# Fitting an antibody to the phage PhiH1 repressor

The starting design is an antibody Fv, a pair of heavy-chain and light-chain variable domains, that sits across the strands and neighbouring helices of the phage PhiH1 repressor protein from Halobacteria.

Target: MRRHAEWMAHADERIVEFLADYGNHQPSQITDGLAELGPEMDYHPKYVGRRCRTLAAYGLLRNLGNGLYQVTDEGRAYLAGELDASELTRNDE

Starting design: VH: QVQLVQSGAEVKKPGSSVKVSCKASGGNFSNIAIHWVRQAPGQGLEWMGIIAGDSGTAYYNQRFKGRVTITADESTSTAYMELSSLRSEDTAVYYCARLSGYYVTYSGYAVWGQGTLVTVSS VL: DIVMTQTPLSLSVTPGQPASISCRSSQSLDNDDGYSQLHWYLQKPGQSPQLLIYEVSNRASGVPDRFSGSGSGTDFTLKISRVEAEDVGVYYCMQNVQNPATFGQGTKLEIK

Predicted complex (target, then binder):
């Protein structure tokens, strides 16, 4: 069972899962991919991009610095129910 | 403090290979990406490629067309760039660089290695 | 590849006077998350490049507020409000919105 945190938005789990399943992508590609998986996941690319930055700030994703995001080991642990996301701290300074 | 420390200068003959190391300290190596950039004498900066943490995923500038191999060793927190089939035009200072912080929130290269001069001459 | 064009390529400035460097890209540098991935670096003589401005207008840690960046899409500007002796070096703009990352040709700033 995945362990959400109050800092997380509903889309965050889907984004991390998508990157784990389909490899490294830029936010617009993630957006398109999620929309193809279901109508409840029809997000705006700008929103997905901001969530990607937040997810990276908490360590579930890595910003590669080339437009792409990658799931981290912590992100995979979260998906496996092995990590409590509420215990992560933001680092964006 | 986050630091990148590179291996020392090298002199190579045309046709040989060079492997430059970049040791990261301060932070979690598995969660960063190491970029490689070179600068020929008196010239501008040229991006060569990137390795993403300990995953082994690498992306290359196609102008090097298979001559560049970028790898990483998580156990030593070290990235490597190997350039093969060296030519005199490959004489340059080679830099490694990364984005800032443990959890990267922006895309600029905030941390640079000191540079490694590679001279290719016969 | 995205081509980055800087102007001027050389700039000679009296201390205390302003300086302005332009960077133009062959494609928009706006990404889908509302940021333009355009960065400015200074390479002082004999040193590695150092980040000055990231994502158009954000000063990197330790960078004085006399440096500012602006722009959007394909046109970007770095400004120095009052040039000081330590500002000597070569300024580069860089995009990394897509591979390969590319740099401008550089603008050499000298004190006259």
């Amino acid at each position: 069972m995945r362990r959400h945190a109050e800092w997380m938005a509903h889309a965050d789990e889907r984004i991390v899962e998508f990157l784990a399943d389909y490899g490294n992508h830029q936010p617009s590609q993630i957006t398109d991919g999620l929309a193809e998986l279901g109508p409840e996941m029809d997000y705006h690319p700008k929103y997905v991009g901001r969530r990607c930055r937040t997810l990276a700030a908490y360590g579930l994703l890595r910003n590669l610095g080339n437009g792409l995001y990658q799931v981290t080991d912590e992100g995979r642990a979260y998906l496996a129910g092995e990590l409590d996301a509420s215990e992560l701290t933001r680092n964006d300074e | 403090q986050v630091q990148l420390v590179q291996s020392g200068a090298e002199v190579k003959k045309p046709g040989s290979s060079v492997k430059v190391s970049c040791k990261a300290s301060g932070g979690n190596f598995s969660n960063i990406a190491i970029h490689w950039v070179r600068q020929a004498p008196g010239q501008g900066l040229e991006w060569m490629g990137i390795i993403a943490g300990d995953s082994g995923t690498a992306y290359y500038n196609q102008r090097f067309k298979g001559r560049v191999t970028i790898t990483a060793d998580e156990s030593t927190s070290t990235a490597y760039m190997e350039l093969s089939s060296l030519r005199s035009e490959d004489t340059a200072v080679y830099y490694c660089a990364r984005l800032s912080g443990y959890y990267v929130t922006y895309s600029g290269y905030a941390v640079w290695g000191q540079g490694t001069l590679v001279t290719v001459s016969s | 590849d995205i081509v980055m064009t800087q102007t001027p390529l050389s700039l000679s400035v009296t201390p205390g006077q302003p300086a302005s460097i332009s960077c133009r890209s062959s494609q928009s540098l706006d990404n889908d998350d509302g940021y333009s991935q355009l960065h400015w670096y200074l390479q002082k003589p004999g040193q590695s490049p150092q980040l000055l401005i990231y994502e158009v207008s954000n000063r990197a840690s330790g960078v004085p507020d006399r440096f500012s960046g602006s722009g959007s899409g394909t046109d970007f500007t770095l400004k120095i409000s009052r040039v000081e002796a330590e500002d000597v070096g070569v300024y580069y703009c860089m995009q990394n919105v897509q591979n390969p990352a590319t740099f401008g040709q550089g603008t050499k700033l000298e004190i006259k």

Residues are numbered sequentially along each chain. The heavy chain covers the target strand from Arg62 to Gly65 and extends its third loop, CDR-H3, toward Ala57 and Asn91. The light chain surrounds target Arg53 with two acids and a tyrosine. All structures and outcomes here are computed predictions, untested by experiment. Each variant builds on the best so far, called the working design.

## Around target Arg62 and Arg53

Heavy-chain S30R with light-chain Q98G gives a better predicted binder. Arg30 keeps serine's backbone hydrogen bond to target Arg62 and is long enough to add a salt bridge to Asp73. Gly98, like the glutamine, only grazes the target. Either substitution may contribute, and both are carried forward.

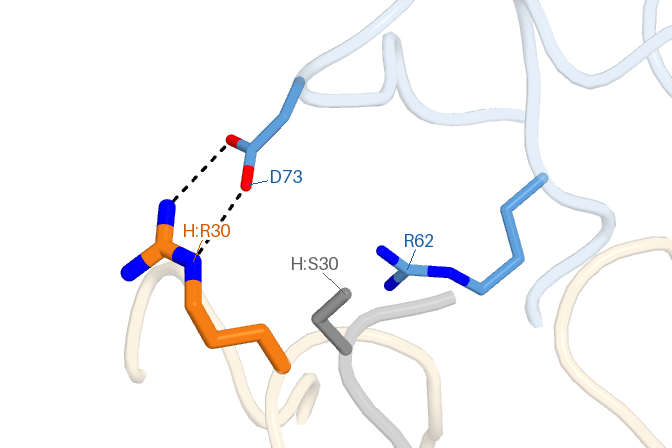
Heavy-chain S30R beside target Arg62 and Asp73, with the old side chain gray, the new one orange and target residues blue. In every panel, a dashed line is a polar contact in that particular model; the text counts only contacts that most of the models share.

Light-chain Y35F with E55R ranks far lower and is dropped. Tyr35 had rested against target Arg53 while Glu55 formed a salt bridge to it. The variant has no reliable modelled pose, so repulsion between the arginines is only a plausible cause.

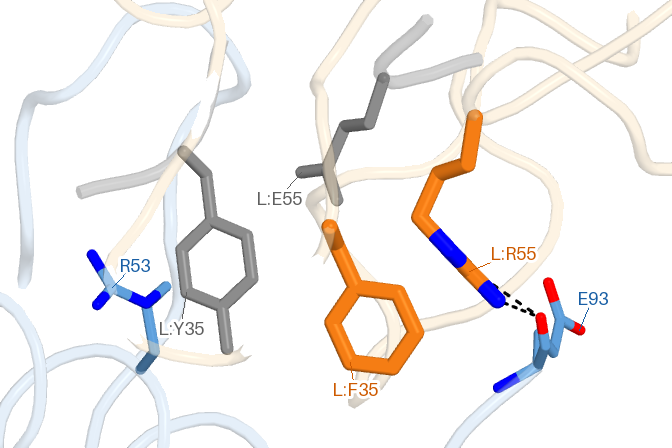
Light-chain E55R and Y35F with target Arg53 and Glu93.

With heavy-chain L99V and S100T, predicted affinity falls, and neither is kept. Position 99 still brushes the target strand, and position 100 makes no lasting contact. Heavy-chain Tyr102 loses its hydrogen bond to target Glu74, perhaps because side chains that branch near the backbone reshape the loop.

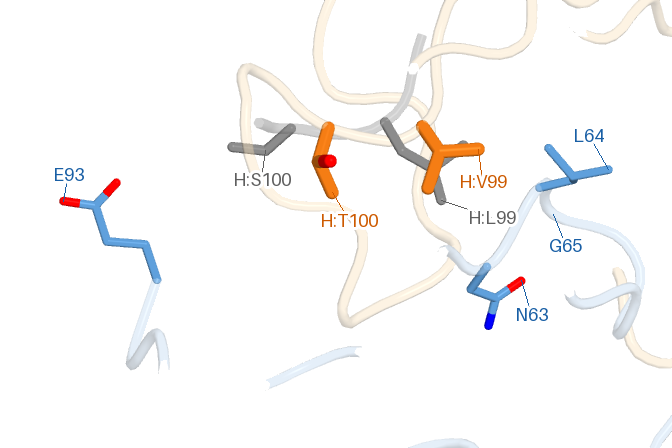
Heavy-chain L99V and S100T with target Asn63, Leu64 and Gly65.

Heavy-chain N31D with Y103R is predicted to boost binding. Asp31 retains a backbone hydrogen bond to target Arg62, and its negative charge adds a salt bridge. Where Tyr103 lay against target Gly59 and Asn91, arginine also reaches Ala57 and Tyr58 and hydrogen-bonds to the Thr89 backbone. Both enter the working design, their separate shares unknown.

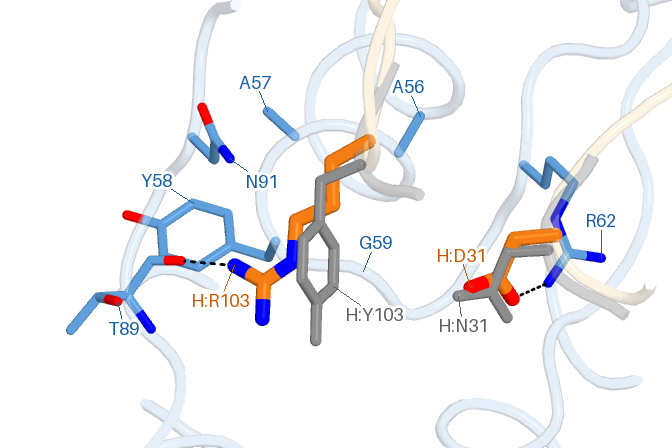
Heavy-chain Y103R and N31D with target Ala57 to Gly59, Arg62, Thr89 and Asn91.

Heavy-chain A52L with the reversion R103Y makes a poorer predicted binder and is set aside. Leu52 presses on target Leu64, which alanine only skimmed, but Tyr103 keeps just Asn91 of arginine's partners. Heavy-chain Arg30 also loses its bonds to target Arg62 and Asp73, suggesting a shifted fit.

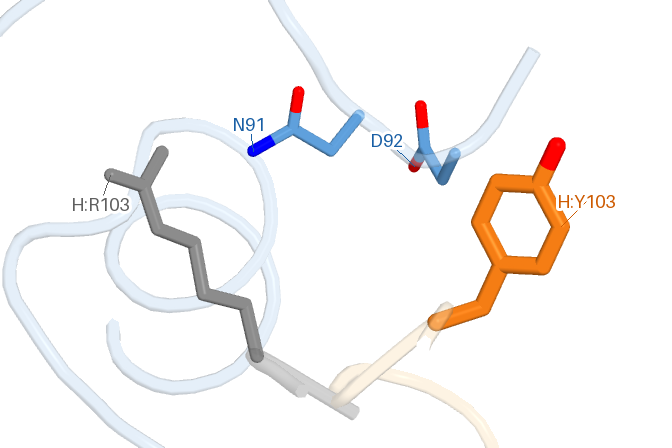
Heavy-chain R103Y near target Asn91 and Asp92, with the old binder laid onto the new pose.

## The third loops of both chains

Light-chain V97I ranks higher and is kept. Valine made only glancing contact, whereas Ile97 forms a backbone hydrogen bond to target Gln26. Heavy-chain Tyr109 and light-chain Asn96 also gain hydrogen bonds to target Asn66, so the larger side chain may act indirectly, by settling the loops.

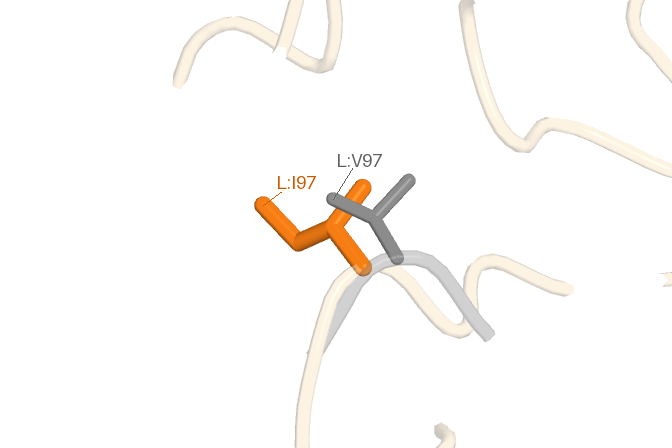
Light-chain V97I, with no target residue close enough to draw.

Heavy-chain R103K brings a predicted gain and joins the working design. Arginine had by now shifted to hydrogen-bonding the backbone of target Ala57 and Tyr58. Lysine lies along Ala57, Tyr58, Gly59 and Asn91 and bonds to the Thr89 backbone. Its slimmer tip probably lets it pack and donate a hydrogen bond at once.

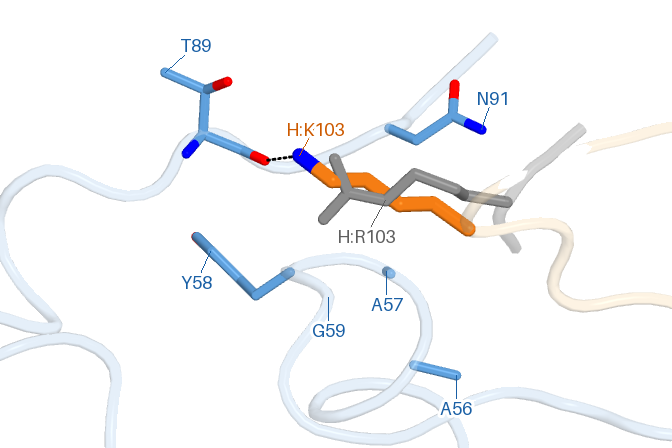
Heavy-chain R103K among target Ala56 to Gly59, Thr89 and Asn91.

Heavy-chain Y106H leaves predicted affinity about level, so tyrosine stays. Both residues bond to target Asn63 through their backbone, which may explain why the ring can change.

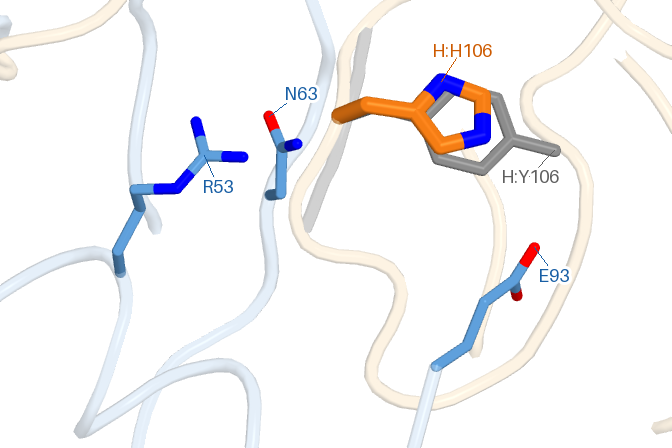
Heavy-chain Y106H with target Arg53, Asn63 and Glu93.

## The light-chain loops and CDR-H2

Light-chain Y35E causes a large predicted loss and is discarded. An acid might seem a natural partner for target Arg53, but glutamate hardly reaches it, and heavy-chain Thr105 and Tyr106 lose their backbone bonds to target Asn63. With two light-chain acids already nearby, Arg53 seems better served by a ring to lean on.

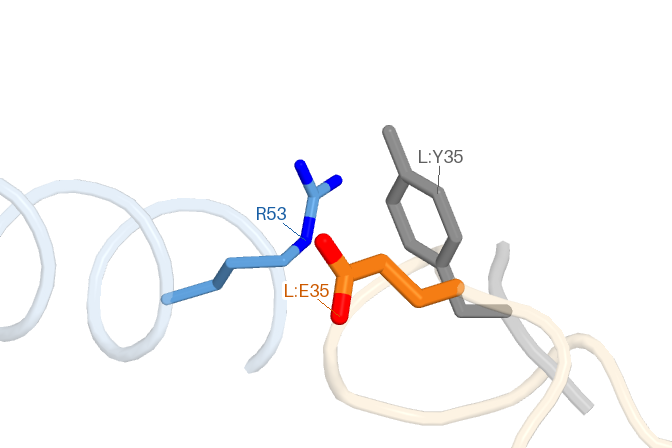
Light-chain Y35E beside target Arg53.

Heavy-chain I50W with light-chain N96H ranks far lower, and both are dropped. Ile50 had sat lightly by target Leu64, while Asn96 hydrogen-bonded to target Asn66. The larger rings may crowd the interface, but there is no dependable pose to confirm this.

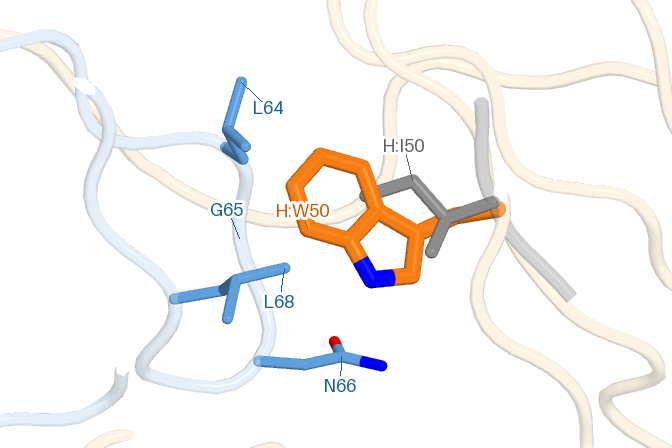
Heavy-chain I50W laid onto the earlier design's pose, near target Leu64, Gly65, Asn66 and Leu68.

Heavy-chain Y59L is a much poorer predicted binder, so Tyr59 remains. Tyrosine hydrogen-bonds to target Asn24 and rests on Leu68. Leucine does neither and meets Gln26 instead, suggesting that this site needs the ring's reach and its polar tip.

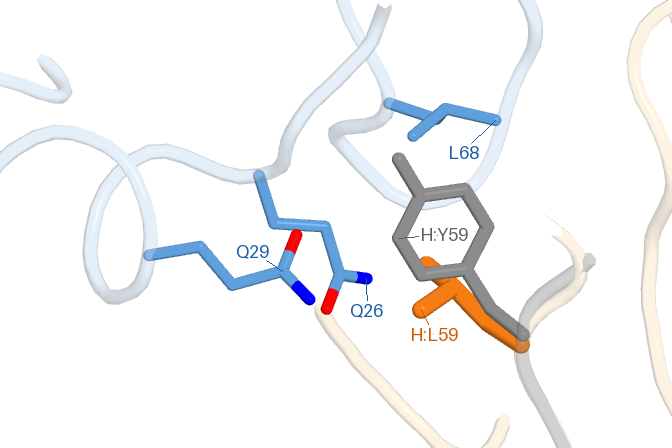
Heavy-chain Y59L near target Gln26, Gln29 and Leu68, with the old binder laid onto the new pose.

Heavy-chain D54I with light-chain N96G is predicted to diminish binding, and neither is adopted. Ile54 touches target Gln70 but gives up aspartate's hydrogen bond there and its salt bridge to Arg62. Gly96 bonds to target Asn66 backbone to backbone, without asparagine's packing. Either sacrifice could account for the result.

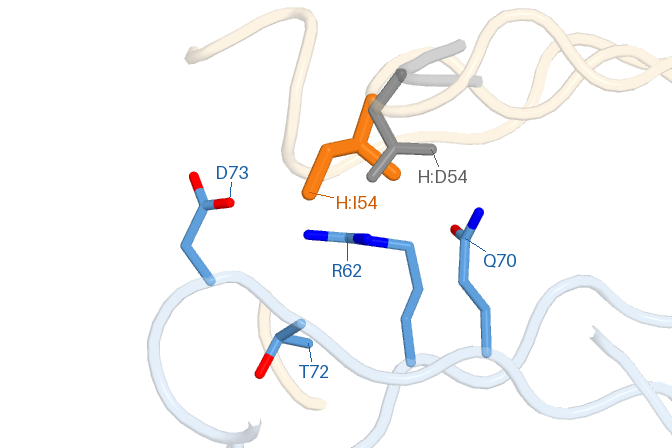
Heavy-chain D54I with target Arg62, Gln70, Thr72 and Asp73.

The light-chain reversion G98Q ranks lower, so glycine stays. This isolates a benefit from Gly98, though the contacts do not explain it: both residues merely skim target Gln26 and Asn66.

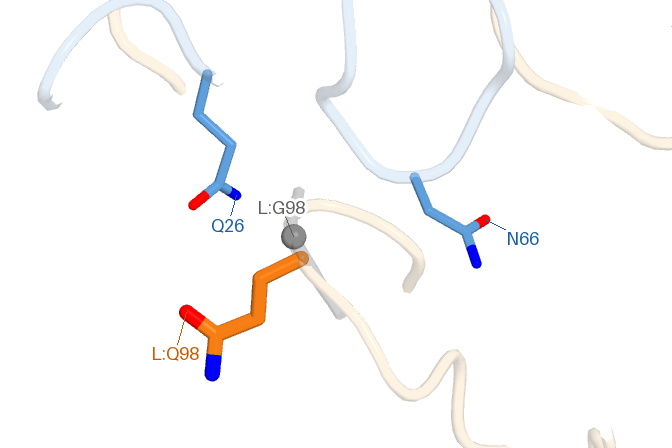
Light-chain G98Q near target Gln26 and Asn66.

## CDR-H3 and the rim of the site

With heavy-chain K103S and light-chain I97L, predicted affinity falls sharply, and the pair is dropped. Short Ser103 loses lysine's packing and its bond to target Thr89, retaining only a faint touch on Asn91. Position 97 makes little contact before or after. That points toward the serine, although it is not tested alone.

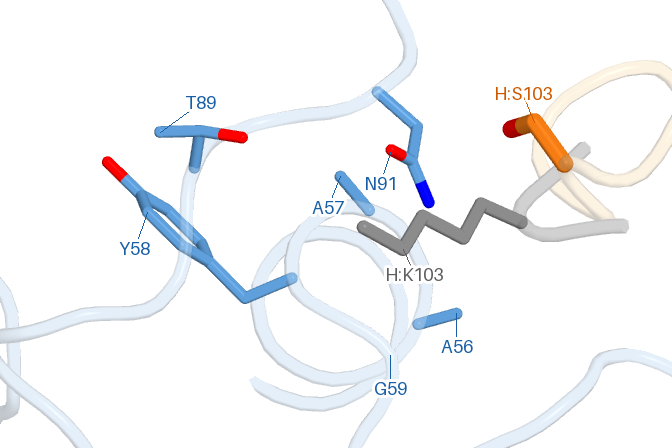
Heavy-chain K103S with target Ala56 to Gly59, Thr89 and Asn91.

Heavy-chain T105R is a predicted loss and is not kept. Arginine reaches target Asp92 but gives up threonine's packing against Arg53 and its backbone bond to Asn63. It also brings positive charge near target Arg90, which probably adds to the cost.

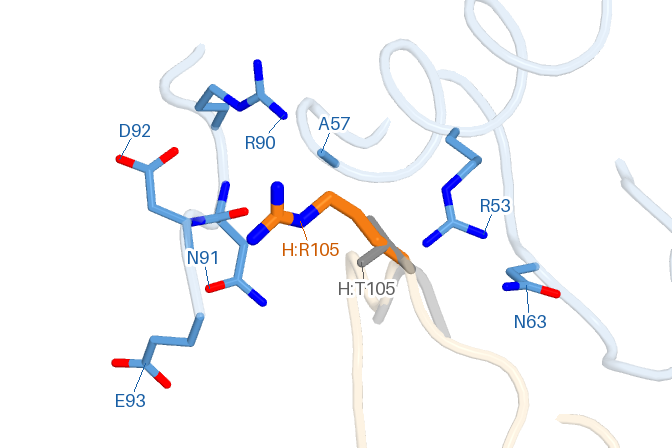
Heavy-chain T105R among target Arg53, Ala57, Asn63, Arg90 and Asp92.

Heavy-chain V104P with T105A ranks lower, leaving the working design unchanged. Position 104 scarcely meets the target either way. Ala105 keeps the backbone bond to target Arg53 but loses the one to Asn63, along with packing against Arg53 and Ala57. Alanine may be too small, or proline may distort the loop.

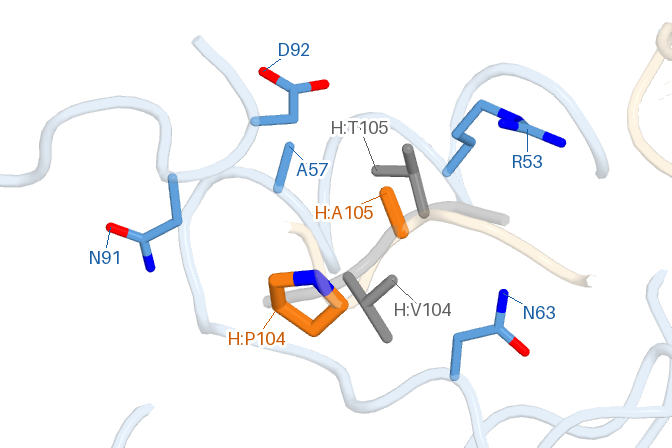
Heavy-chain T105A and V104P with target Arg53, Ala57, Asn63 and Asn91.

Heavy-chain S55G with S107T yields a poorer predicted binder, so both serines stay. Their light touches on target Gln70 and on Gly65 to Gly67 disappear. Heavy-chain Tyr106 also loses its backbone bond to target Asn63, hinting at a small shift in CDR-H3.

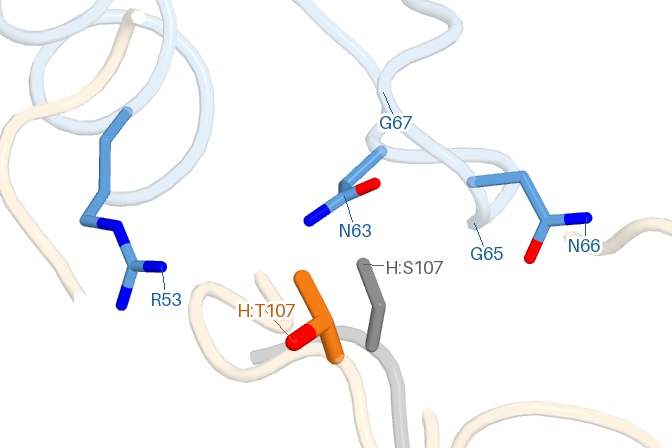
Heavy-chain S107T near target Arg53, Asn63 and Gly65 to Gly67.

Light-chain D32S with I97L ranks about the same and is not carried forward. Ser32 loosens aspartate's contact with target Pro45, while Leu97 makes a backbone bond to target Gln26, which Ile97 by now only grazes. The effects may be small, or they may cancel.

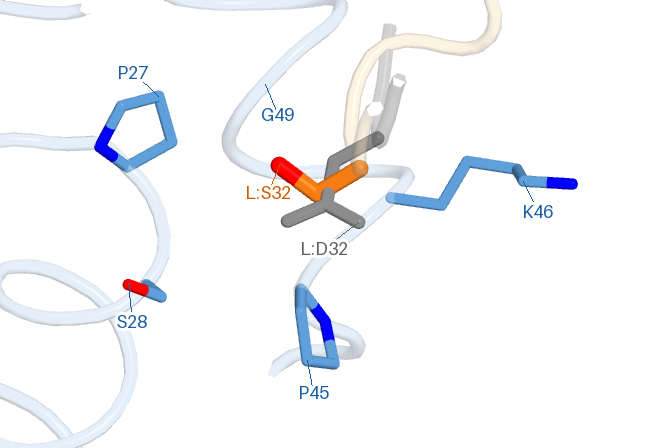
Light-chain D32S with target Pro27, Ser28, Pro45, Lys46 and Gly49.

## The whole interface

The best design carries heavy-chain S30R, N31D and Y103K with light-chain V97I and Q98G. It ranks far higher than the start, and its interface is modelled with confidence.

Final design: VH: QVQLVQSGAEVKKPGSSVKVSCKASGGNFRDIAIHWVRQAPGQGLEWMGIIAGDSGTAYYNQRFKGRVTITADESTSTAYMELSSLRSEDTAVYYCARLSGYKVTYSGYAVWGQGTLVTVSS VL: DIVMTQTPLSLSVTPGQPASISCRSSQSLDNDDGYSQLHWYLQKPGQSPQLLIYEVSNRASGVPDRFSGSGSGTDFTLKISRVEAEDVGVYYCMQNIGNPATFGQGTKLEIK

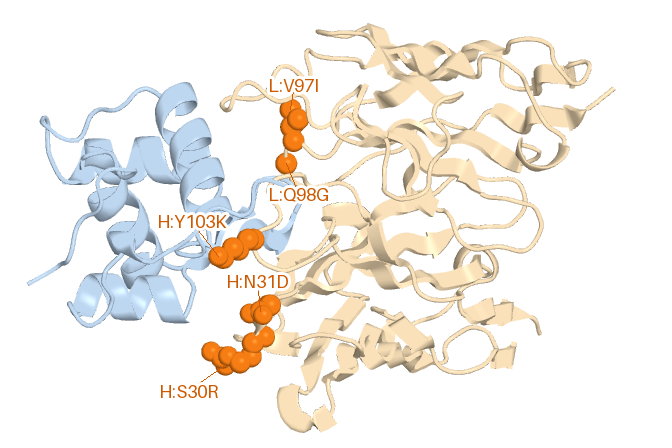
The final complex, with the target pale blue, the binder pale orange and side chains that differ from the start as orange spheres.

The predictions favor matching charges around target Arg62 and Asp73: acids at heavy-chain 31 and 54, and arginine at heavy-chain 30. Target Arg53 is best matched by light-chain Asp33 and Glu55 together with an aromatic ring at light-chain 35. Heavy-chain 103 calls for a long side chain with a hydrogen-bonding tip, lysine being the best tried, and heavy-chain 59 for a tyrosine spanning target Asn24 and Leu68.

They also favor compact Thr105 in a heavy-chain loop whose backbone holds target Asn63, and light-chain Asn96, Ile97 and Gly98 near target Asn66. They argue against removing the rings at light-chain 35 or heavy-chain 59, and against arginine near target Arg90. On the less certain evidence of paired substitutions, they discourage positive charge facing target Arg53, bulky residues over target Leu64 to Asn66, and a short side chain at heavy-chain 103.